# Side-chain replacements in a nanobody designed against a DUF3168 domain-containing protein

The target was a DUF3168 domain-containing protein from Pseudomonadota.

Target sequence: MTKVSVFPAIKNLLKENVTLYGFVPPDARPPYVVYEERGQTWGFPDVTRGTVSFGLKILSTYKGAQEINQMIALLKGKLEGCEVTLEPRLKGLFRFIHQDTEFKNDAITREAVLEFQLMVRK

Starting nanobody, numbered sequentially rather than by an antibody scheme: QVQLVESGGGLVQAGGSLRLSCAASGSISGIYKMGWYRQAPGKQRELVATIKRSGSTNYADSVKGRFTISRDNAKNTVYLQMNSLKPEDTAVYYCRHIVVDGGIFYEYWGQGTQVTVSS

Predicted complex (target, then binder):
Amino acid sequence: MTKVSVFPAIKNLLKENVTLYGFVPPDARPPYVVYEERGQTWGFPDVTRGTVSFGLKILSTYKGAQEINQMIALLKGKLEGCEVTLEPRLKGLFRFIHQDTEFKNDAITREAVLEFQLMVRK
Amino acid sequence: QVQLVESGGGLVQAGGSLRLSCAASGSISGIYKMGWYRQAPGKQRELVATIKRSGSTNYADSVKGRFTISRDNAKNTVYLQMNSLKPEDTAVYYCRHIVVDGGIFYEYWGQGTQVTVSS
């Protein structure tokens, strides 16, 4: 019943900084970021309050860690503590929760997942 | 019931300075972000400056370089140092706190303090 779409707000916040996908096309070229929704929890009995949990997965093929580290800092800086208005007139506050870092010593690909919550209320 | 109380407003000549303070009239835990907003007559309320618990700040373009937001973490008090004041800064200034508790966020507003900058 009460489910909100957060992806458009995140896309708008990041549109001039990164390529953001909800679904990664087969021909996607790093660097890019993938939105991965974890779920939504809504308050009982007050369904006008809730939390959307999601991840942003960063992919980079830059040789070395500098590109992915810069992207991590950028995403945290853009989202942490950021307030948004969601339809229908809900207020949101982004909060960074956790970084899941798997910087593999791959000659080609590095990955990081940033876990966030968007706290939502009327 | 938490109340935010602004102080430090008043009348000042252009080019002058004022320092606004905002203190809570109760015990608040979980303060996440503090800020100052202003509203001139007939205009919408606008953001002036914010400061996060981390110390990270954000300013409206119209006040950058002239205004400085700061906080005293021990007193849960936020300040706004306003230098090089212009008549265009004339407005009621409001303090705002964002508190996060139990996965829910709350906003609290003060009653406002008048700042008047004469030419």
């Amino acid at each position: 019943m009460t489910k909100v779409s957060v992806f458009p707000a995140i896309k708008n916040l990041l549109k001039e900084n990164v390529t953001l996908y909800g679904f990664v096309p087969p021909d996607a070229r790093p660097p890019y970021v993938v939105y991965e929704e974890r779920g939504q929890t809504w308050g009982f009995p007050d369904v006008t309050r809730g939390t959307v949990s999601f991840g942003l997965k960063i992919l980079s093929t830059y040789k070395g860690a500098q590109e992915i580290n810069q992207m991590i800092a950028l995403l945290k800086g853009k989202l942490e503590g950021c307030e948004v208005t969601l339809e229908p007139r809900l207020k949101g506050l982004f909060r960074f929760i956790h970084q899941d870092t798997e910087f593999k010593n791959d000659a080609i690909t590095r990955e990081a997942v940033l876990e966030f919550q968007l706290m939502v209320r009327k | 019931q938490v109340q935010l109380v602004e102080s430090g407003g008043g009348l000042v000549q252009a080019g002058g300075s004022l320092r606004l303070s905002c203190a809570a009239s109760g015990s608040i835990s979980g303060i996440y972000k503090m800020g100052w907003y202003r509203q001139a007559p007939g205009k919408q309320r606008e953001l002036v400056a914010t400061i996060k618990r981390s110390g990270s700040t954000n300013y409206a373009d119209s006040v950058k370089g002239r205004f400085t937001i700061s906080r005293d973490n021990a007193k849960n008090t936020v300040y706004l140092q306003m230098n090089s004041l212009k008549p265009e800064d004339t407005a009621v200034y409001y303090c705002r706190h964002i508190v996060v508790d139990g996965g829910i966020f709350y906003e609290y507003w003060g009653q406002g303090t008048q700042v008047t900058v004469s030419s």

All structures and binding effects described here came from computation, and none was measured.

## CDR3 against the target's strands

Trial 1 tested F105Y on the target: probable impairment, and a large one. In the starting design, which served as the first parent, Phe105 of CDR3 lay against target Lys91, Gly92, Leu93, Met119, Val120 and Arg121. The tyrosine variant could not be placed reliably on the target, so its contacts were unknown. Burying a hydroxyl is costly unless it finds a hydrogen-bond partner, and in this parent it may have lacked one. Phe105 was kept.

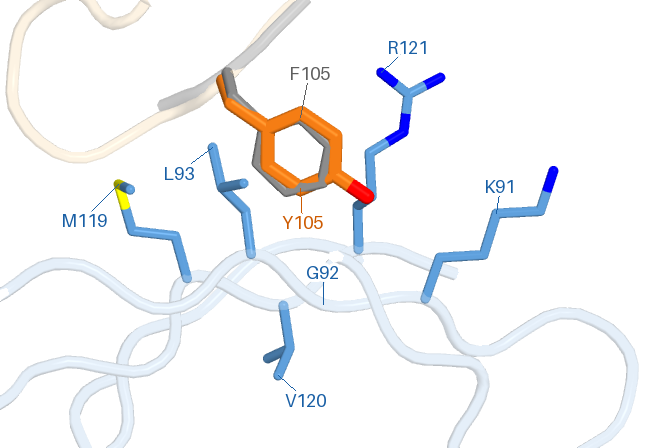
F105Y beside target Lys91, Gly92, Leu93, Met119, Val120 and Arg121, with the old side chain in gray, the new one in orange and target residues in blue. In every panel, a dashed line is a polar contact in that particular model; some don't hold up in repeat predictions, and the text doesn't count them.

Trial 2, R96G, amounted to a major predicted setback. Arg96, at the base of the binder's CDR3, had formed a salt bridge with Glu83 on a target strand. Glycine has no side chain with which to reach that carboxylate, and no dependable model of the complex emerged. Loss of the charge pair was a likely cause, although a more flexible loop base could also have contributed. The parent was unchanged.

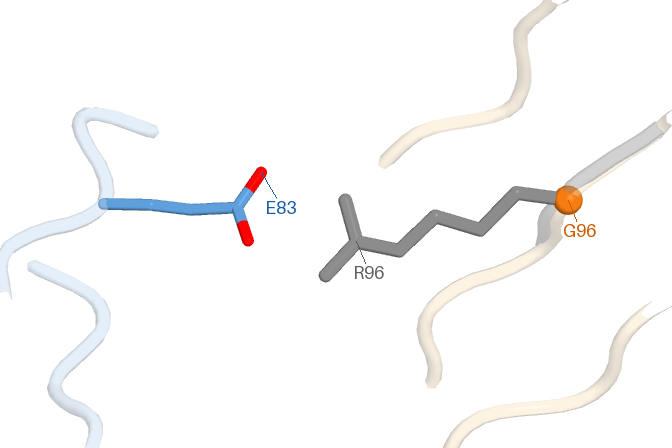
R96G near target Glu83, with the variant laid onto the parent's pose.

In trial 3, incorporating Y106P was predicted to reduce affinity sharply. Tyr106 of CDR3 had only grazed target Arg121, yet the proline variant had no well-defined binding mode. So marginal a contact did not explain the size of the loss. Proline restricts the backbone and removes its amide hydrogen, which may have distorted the loop directly beside binder Phe105. The replacement was dropped.

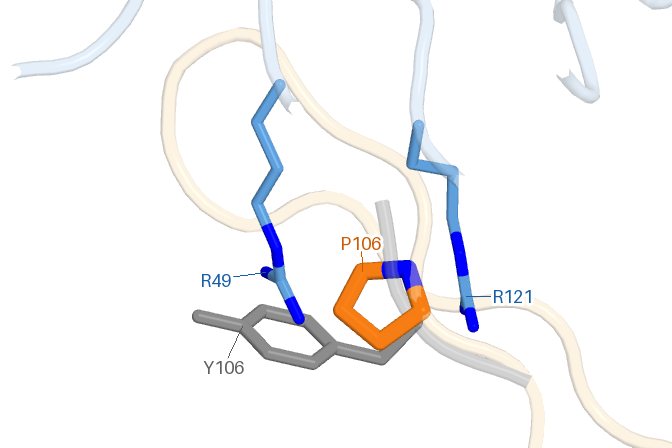
Y106P superimposed on the parent's pose, with target Arg49 and Arg121.

As a variant of the parent, I104V (trial 4) was a stronger predicted binder. Ile104 of CDR3 had rested against target Arg49, and valine did the same, so the contacts alone did not account for the gain. Valine keeps the β-branched shape of isoleucine with one carbon fewer, and it may have fitted more easily beside the long arginine side chain. The I104V design became the parent.

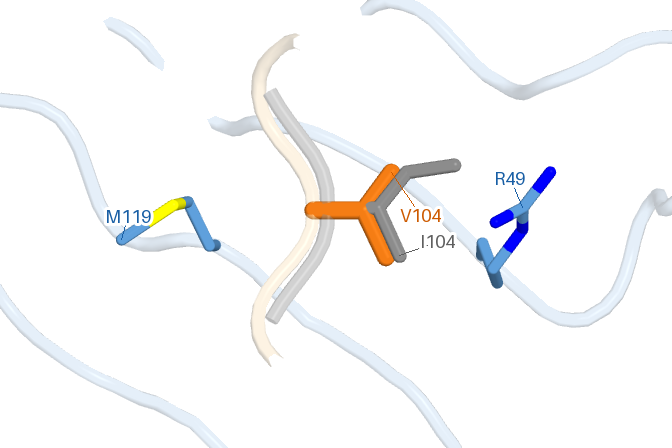
I104V with target Arg49 and Met119.

## Target Glu83 and the tip of CDR3

In trial 5, modelling suggested that K33R might render the binder less potent than the parent at binding the target. Lys33 of CDR1 had donated a hydrogen bond to the backbone of target Gly81 and formed a salt bridge with target Glu83. Arginine preserved these interactions and also leaned against Glu83, while binder Glu107 gained a salt bridge with target Arg121. Nothing in these contacts explained the decline, though the bulkier guanidinium group may have been harder to accommodate. Lys33 was retained.

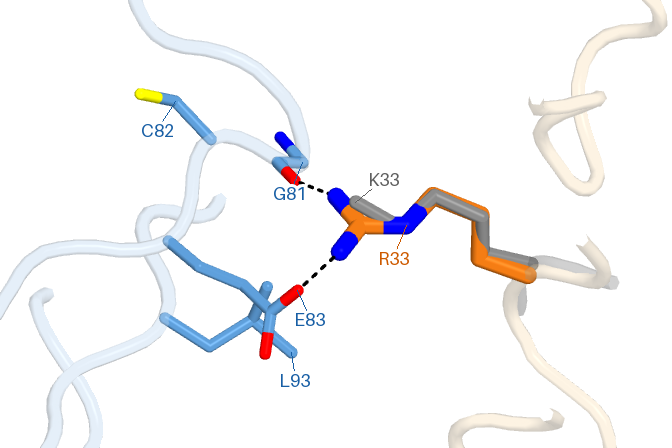
K33R with target Gly81, Cys82, Glu83 and Leu93.

Trial 6 tested R96H on the target: probable severe impairment. Binder Arg96 had been paired with target Glu83, whereas the histidine variant gave no trustworthy arrangement of the two proteins. Histidine is shorter than arginine and mostly uncharged at neutral pH. Taken with the glycine result, this suggested that position 96 needed a positive charge with enough reach to meet the glutamate. The parent stood.

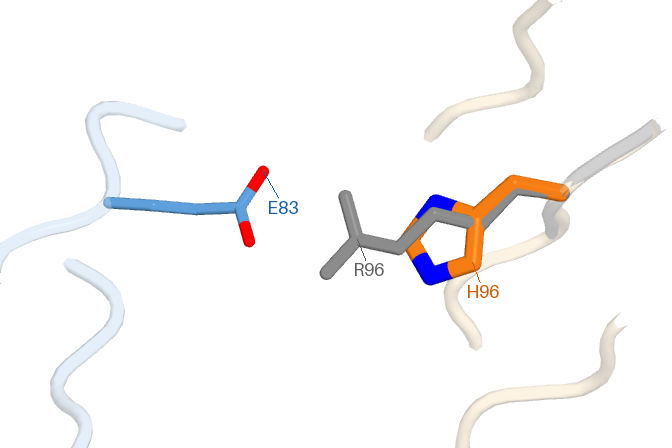
R96H near target Glu83, with the variant overlaid on the parent's pose.

Trial 7, G103N, was in summary a predicted improvement. Gly103, at the tip of CDR3, had made only glancing contact with target Thr51, Arg95 and Met119. Asparagine settled against Thr51 and hydrogen-bonded to Arg95, and the backbone of binder Gly102 also gained a hydrogen bond to that arginine. A small polar side chain appeared to suit this site, filling unused space and offering an acceptor to the guanidinium group. G103N was carried forward alongside I104V.

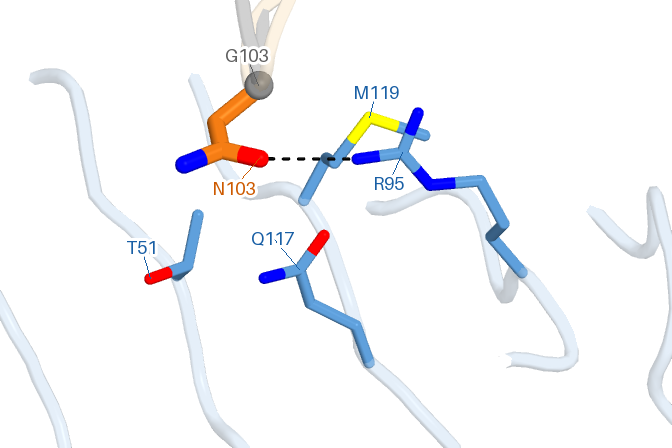
G103N with target Thr51, Arg95, Gln117 and Met119.

In trial 8, incorporating I98F was expected to reduce affinity greatly. Ile98 of CDR3 had sat against target Glu83, the residue also engaged by binder Lys33 and Arg96. The placement of the phenylalanine variant was too uncertain for contacts to be assigned. A large, rigid ring may have crowded the salt bridges around the glutamate, and Ile98 stayed in the parent.

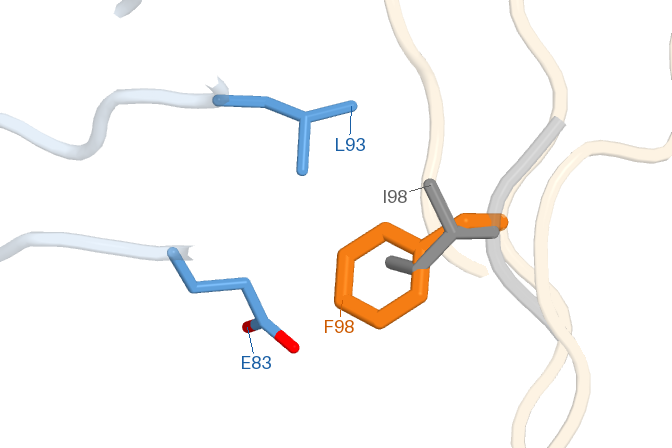
I98F with target Glu83 and Leu93.

As a variant of the parent, V104G (trial 9) was modelled as a weaker binder. Binder Val104 had lain against target Arg49, whereas glycine merely brushed target Met119. The hydrogen bonds from binder Gly102 and Asn103 to target Arg95 also disappeared. New contacts did not make up the difference: binder Tyr32 hydrogen-bonded to the backbone of target Gly81, binder Val100 met target Arg95, and the backbone of binder Phe105 hydrogen-bonded to target Arg49. Valine, which was kept, may therefore have helped to hold the loop tip in shape.

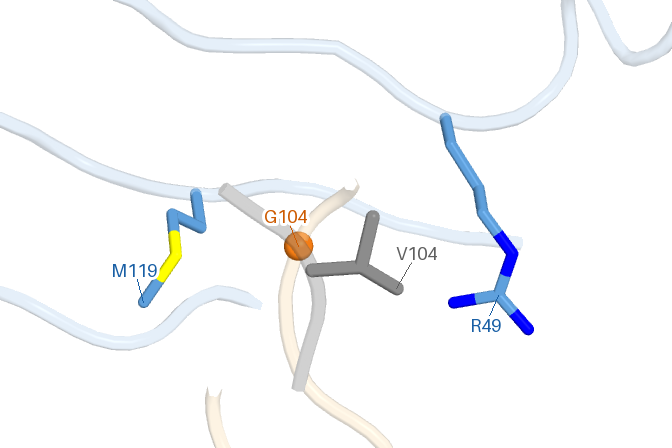
V104G with target Arg49 and Met119.

In trial 10, the prediction was that R96K might leave the binder about as potent as the parent at binding the target. Lysine reproduced the salt bridge from binder position 96 to target Glu83. Nearby, binder Glu107 came to rest against target Lys91 but also approached the like charge of Glu83. Because lysine was tolerated where glycine and histidine were not, a long, positively charged side chain seemed to be the requirement. With no clear gain, Arg96 remained.

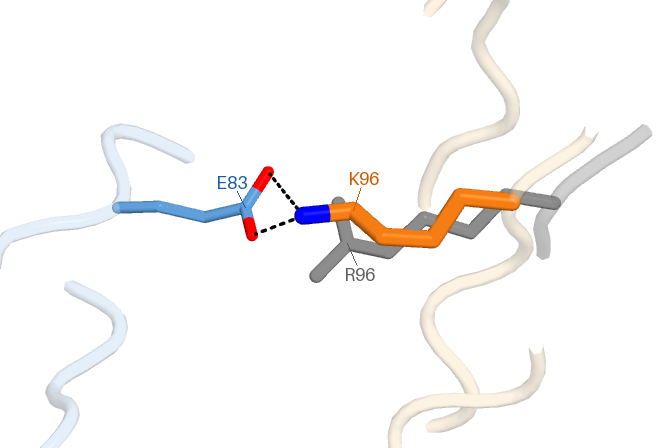
R96K with target Glu83.

## The Leu93–Met119 patch of the target and its charged margins

Trial 11 tested F105T on the target: probable impairment, by a wide margin. The ring of binder Phe105 had covered target Lys91, Gly92, Leu93, Met119 and Arg121, and with threonine no convincing bound structure was obtained. A short, partly polar side chain was presumably unable to span a surface made of hydrophobic residues, exposed backbone and the aliphatic stems of basic residues. The replacement was not adopted.

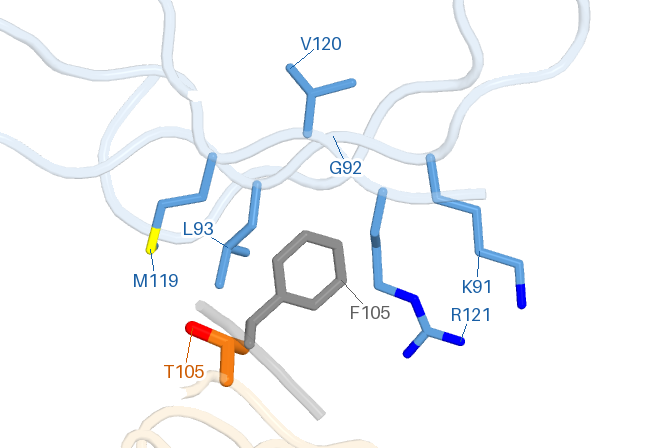
F105T laid onto the parent's pose, with target Lys91, Gly92, Leu93, Met119, Val120 and Arg121.

For trial 12, K52L+Y106D, the computed result was an improvement. In CDR2, Lys52 had contacted target Glu80 and Gly81 and hydrogen-bonded to the Glu80 backbone. Leucine gave up that hydrogen bond but stayed against the same residues. In CDR3, Tyr106 had scarcely reached target Arg49 and Arg121, whereas aspartate formed salt bridges with them.

Elsewhere, binder Tyr32 gained a hydrogen bond to the backbone of target Gly81, binder Val104 met target Pro45, and the backbone of binder Phe105 hydrogen-bonded to target Arg49. A carboxylate between the arginines offered a plausible explanation, but neither replacement was tested alone, so the gain belonged to the pair. Both entered the parent.

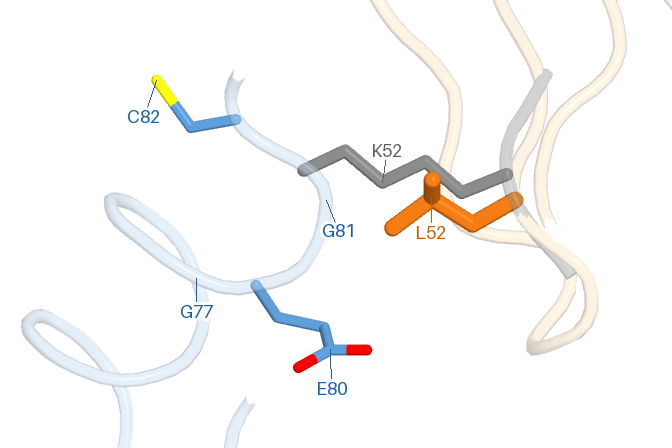
K52L with target Gly77, Glu80, Gly81 and Cys82.

In trial 13, incorporating F105Y into this newer parent was predicted to leave affinity essentially unaltered. Like phenylalanine, the binder's tyrosine made backbone hydrogen bonds to target Arg49 and Arg121 and lay over target Gly92, Leu93, Met119 and Arg121. It no longer rested on target Lys91 or Val120, but it hydrogen-bonded to the Gly92 backbone. The contrast with trial 1 showed that the effect of this replacement depended on the rest of the binder. The intervening changes may have steadied the loop enough for the hydroxyl to find a partner. Phe105 was retained.

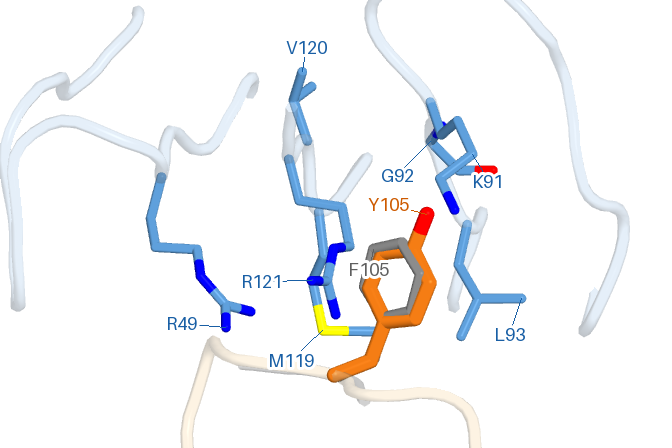
F105Y with target Arg49, Lys91, Gly92, Leu93, Met119, Val120 and Arg121.

As a variant of the parent, F105L (trial 14) was a far weaker predicted binder. Leucine kept the backbone hydrogen bonds of binder position 105 and still touched target Leu93, Met119 and Arg121, but it lost target Lys91, Gly92 and Val120. Along the loop, binder Gly102 and Asn103 lost their hydrogen bonds to target Arg95 and Gln117, respectively, and binder Val104 parted from target Pro45. Hydrophobicity alone thus seemed insufficient, and a broad, flat ring was probably needed to cover the patch and position the loop. The parent was unchanged.

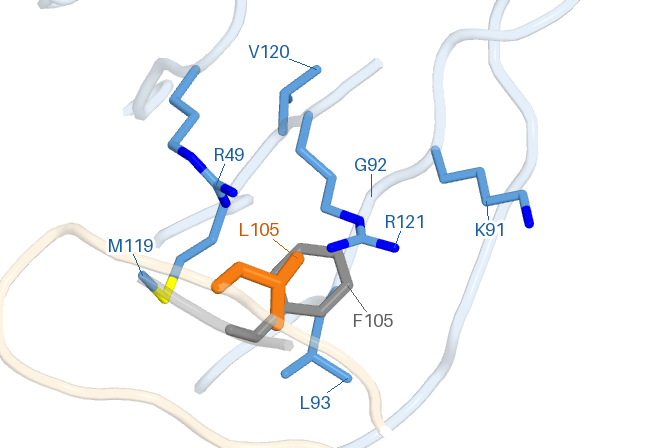
F105L with target Arg49, Lys91, Gly92, Leu93, Met119, Val120 and Arg121.

In trial 15, the computation indicated that V104E+D106W might render the binder less potent than the parent at binding the target. At binder position 104, the valine contact with target Pro45 gave way to a glutamate that lay along target Arg49 and formed a salt bridge with it. At position 106, tryptophan only skimmed target Arg49 and Arg121, where aspartate had made salt bridges. Binder Asn103 gained contact with target Thr51, while the backbone of binder Phe105 lost its hydrogen bond to Arg49. The relocated negative charge may have been a poor substitute for Asp106, although the effects of the two replacements could not be separated. Neither was kept.

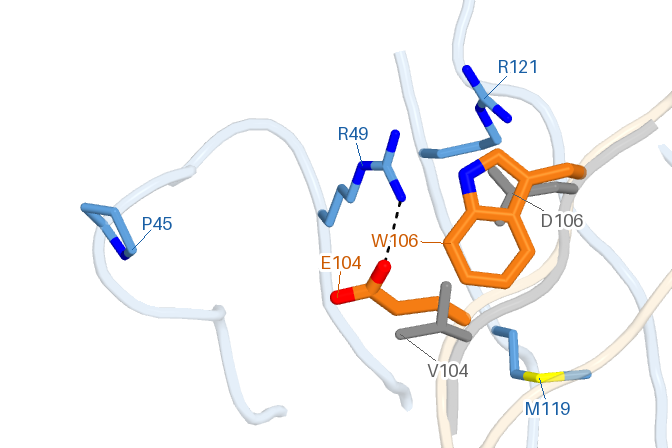
V104E+D106W with target Pro45, Arg49, Met119 and Arg121.

## The interface as a whole

The best design overall carried K52L+G103N+I104V+Y106D. It was predicted to bind far better than the starting nanobody, and its interface was modelled with confidence.

Final nanobody: QVQLVESGGGLVQAGGSLRLSCAASGSISGIYKMGWYRQAPGKQRELVATILRSGSTNYADSVKGRFTISRDNAKNTVYLQMNSLKPEDTAVYYCRHIVVDGNVFDEYWGQGTQVTVSS

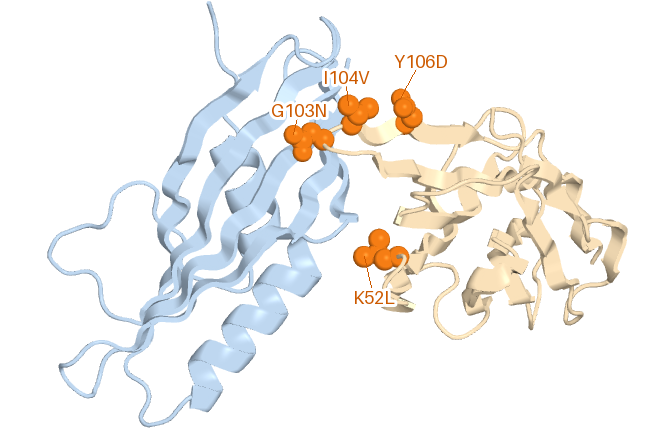
The whole final complex, with the target in pale blue, the binder in pale orange and the side chains that differ from the start as orange spheres.

The predictions favored an aromatic ring at binder position 105, lying across target Lys91 to Leu93 and Met119 to Arg121. Phenylalanine served throughout, whereas tyrosine matched it only in the later parent. They also favored positive charge around target Glu83, supplied by arginine or lysine at binder position 96 and by lysine at 33, with isoleucine alongside at 98.

Around these anchors, the preferred CDR3 had asparagine at 103 and a compact valine at 104. In the final model, Asn103 hydrogen-bonded to target Gln117, the Gly102 backbone to target Arg95, and Val104 touched target Pro45. Aspartate at binder position 106, facing target Arg49 and Arg121, was favored jointly with leucine at 52. Binder Tyr32, Val100 and Glu107 also contacted the target but were never varied.

The predictions disfavored leucine or threonine at binder position 105, loss of the positive charge at 96, the bulkier arginine at 33 or phenylalanine at 98, glycine at 104, proline at 106, and the combination of glutamate at 104 with tryptophan at 106.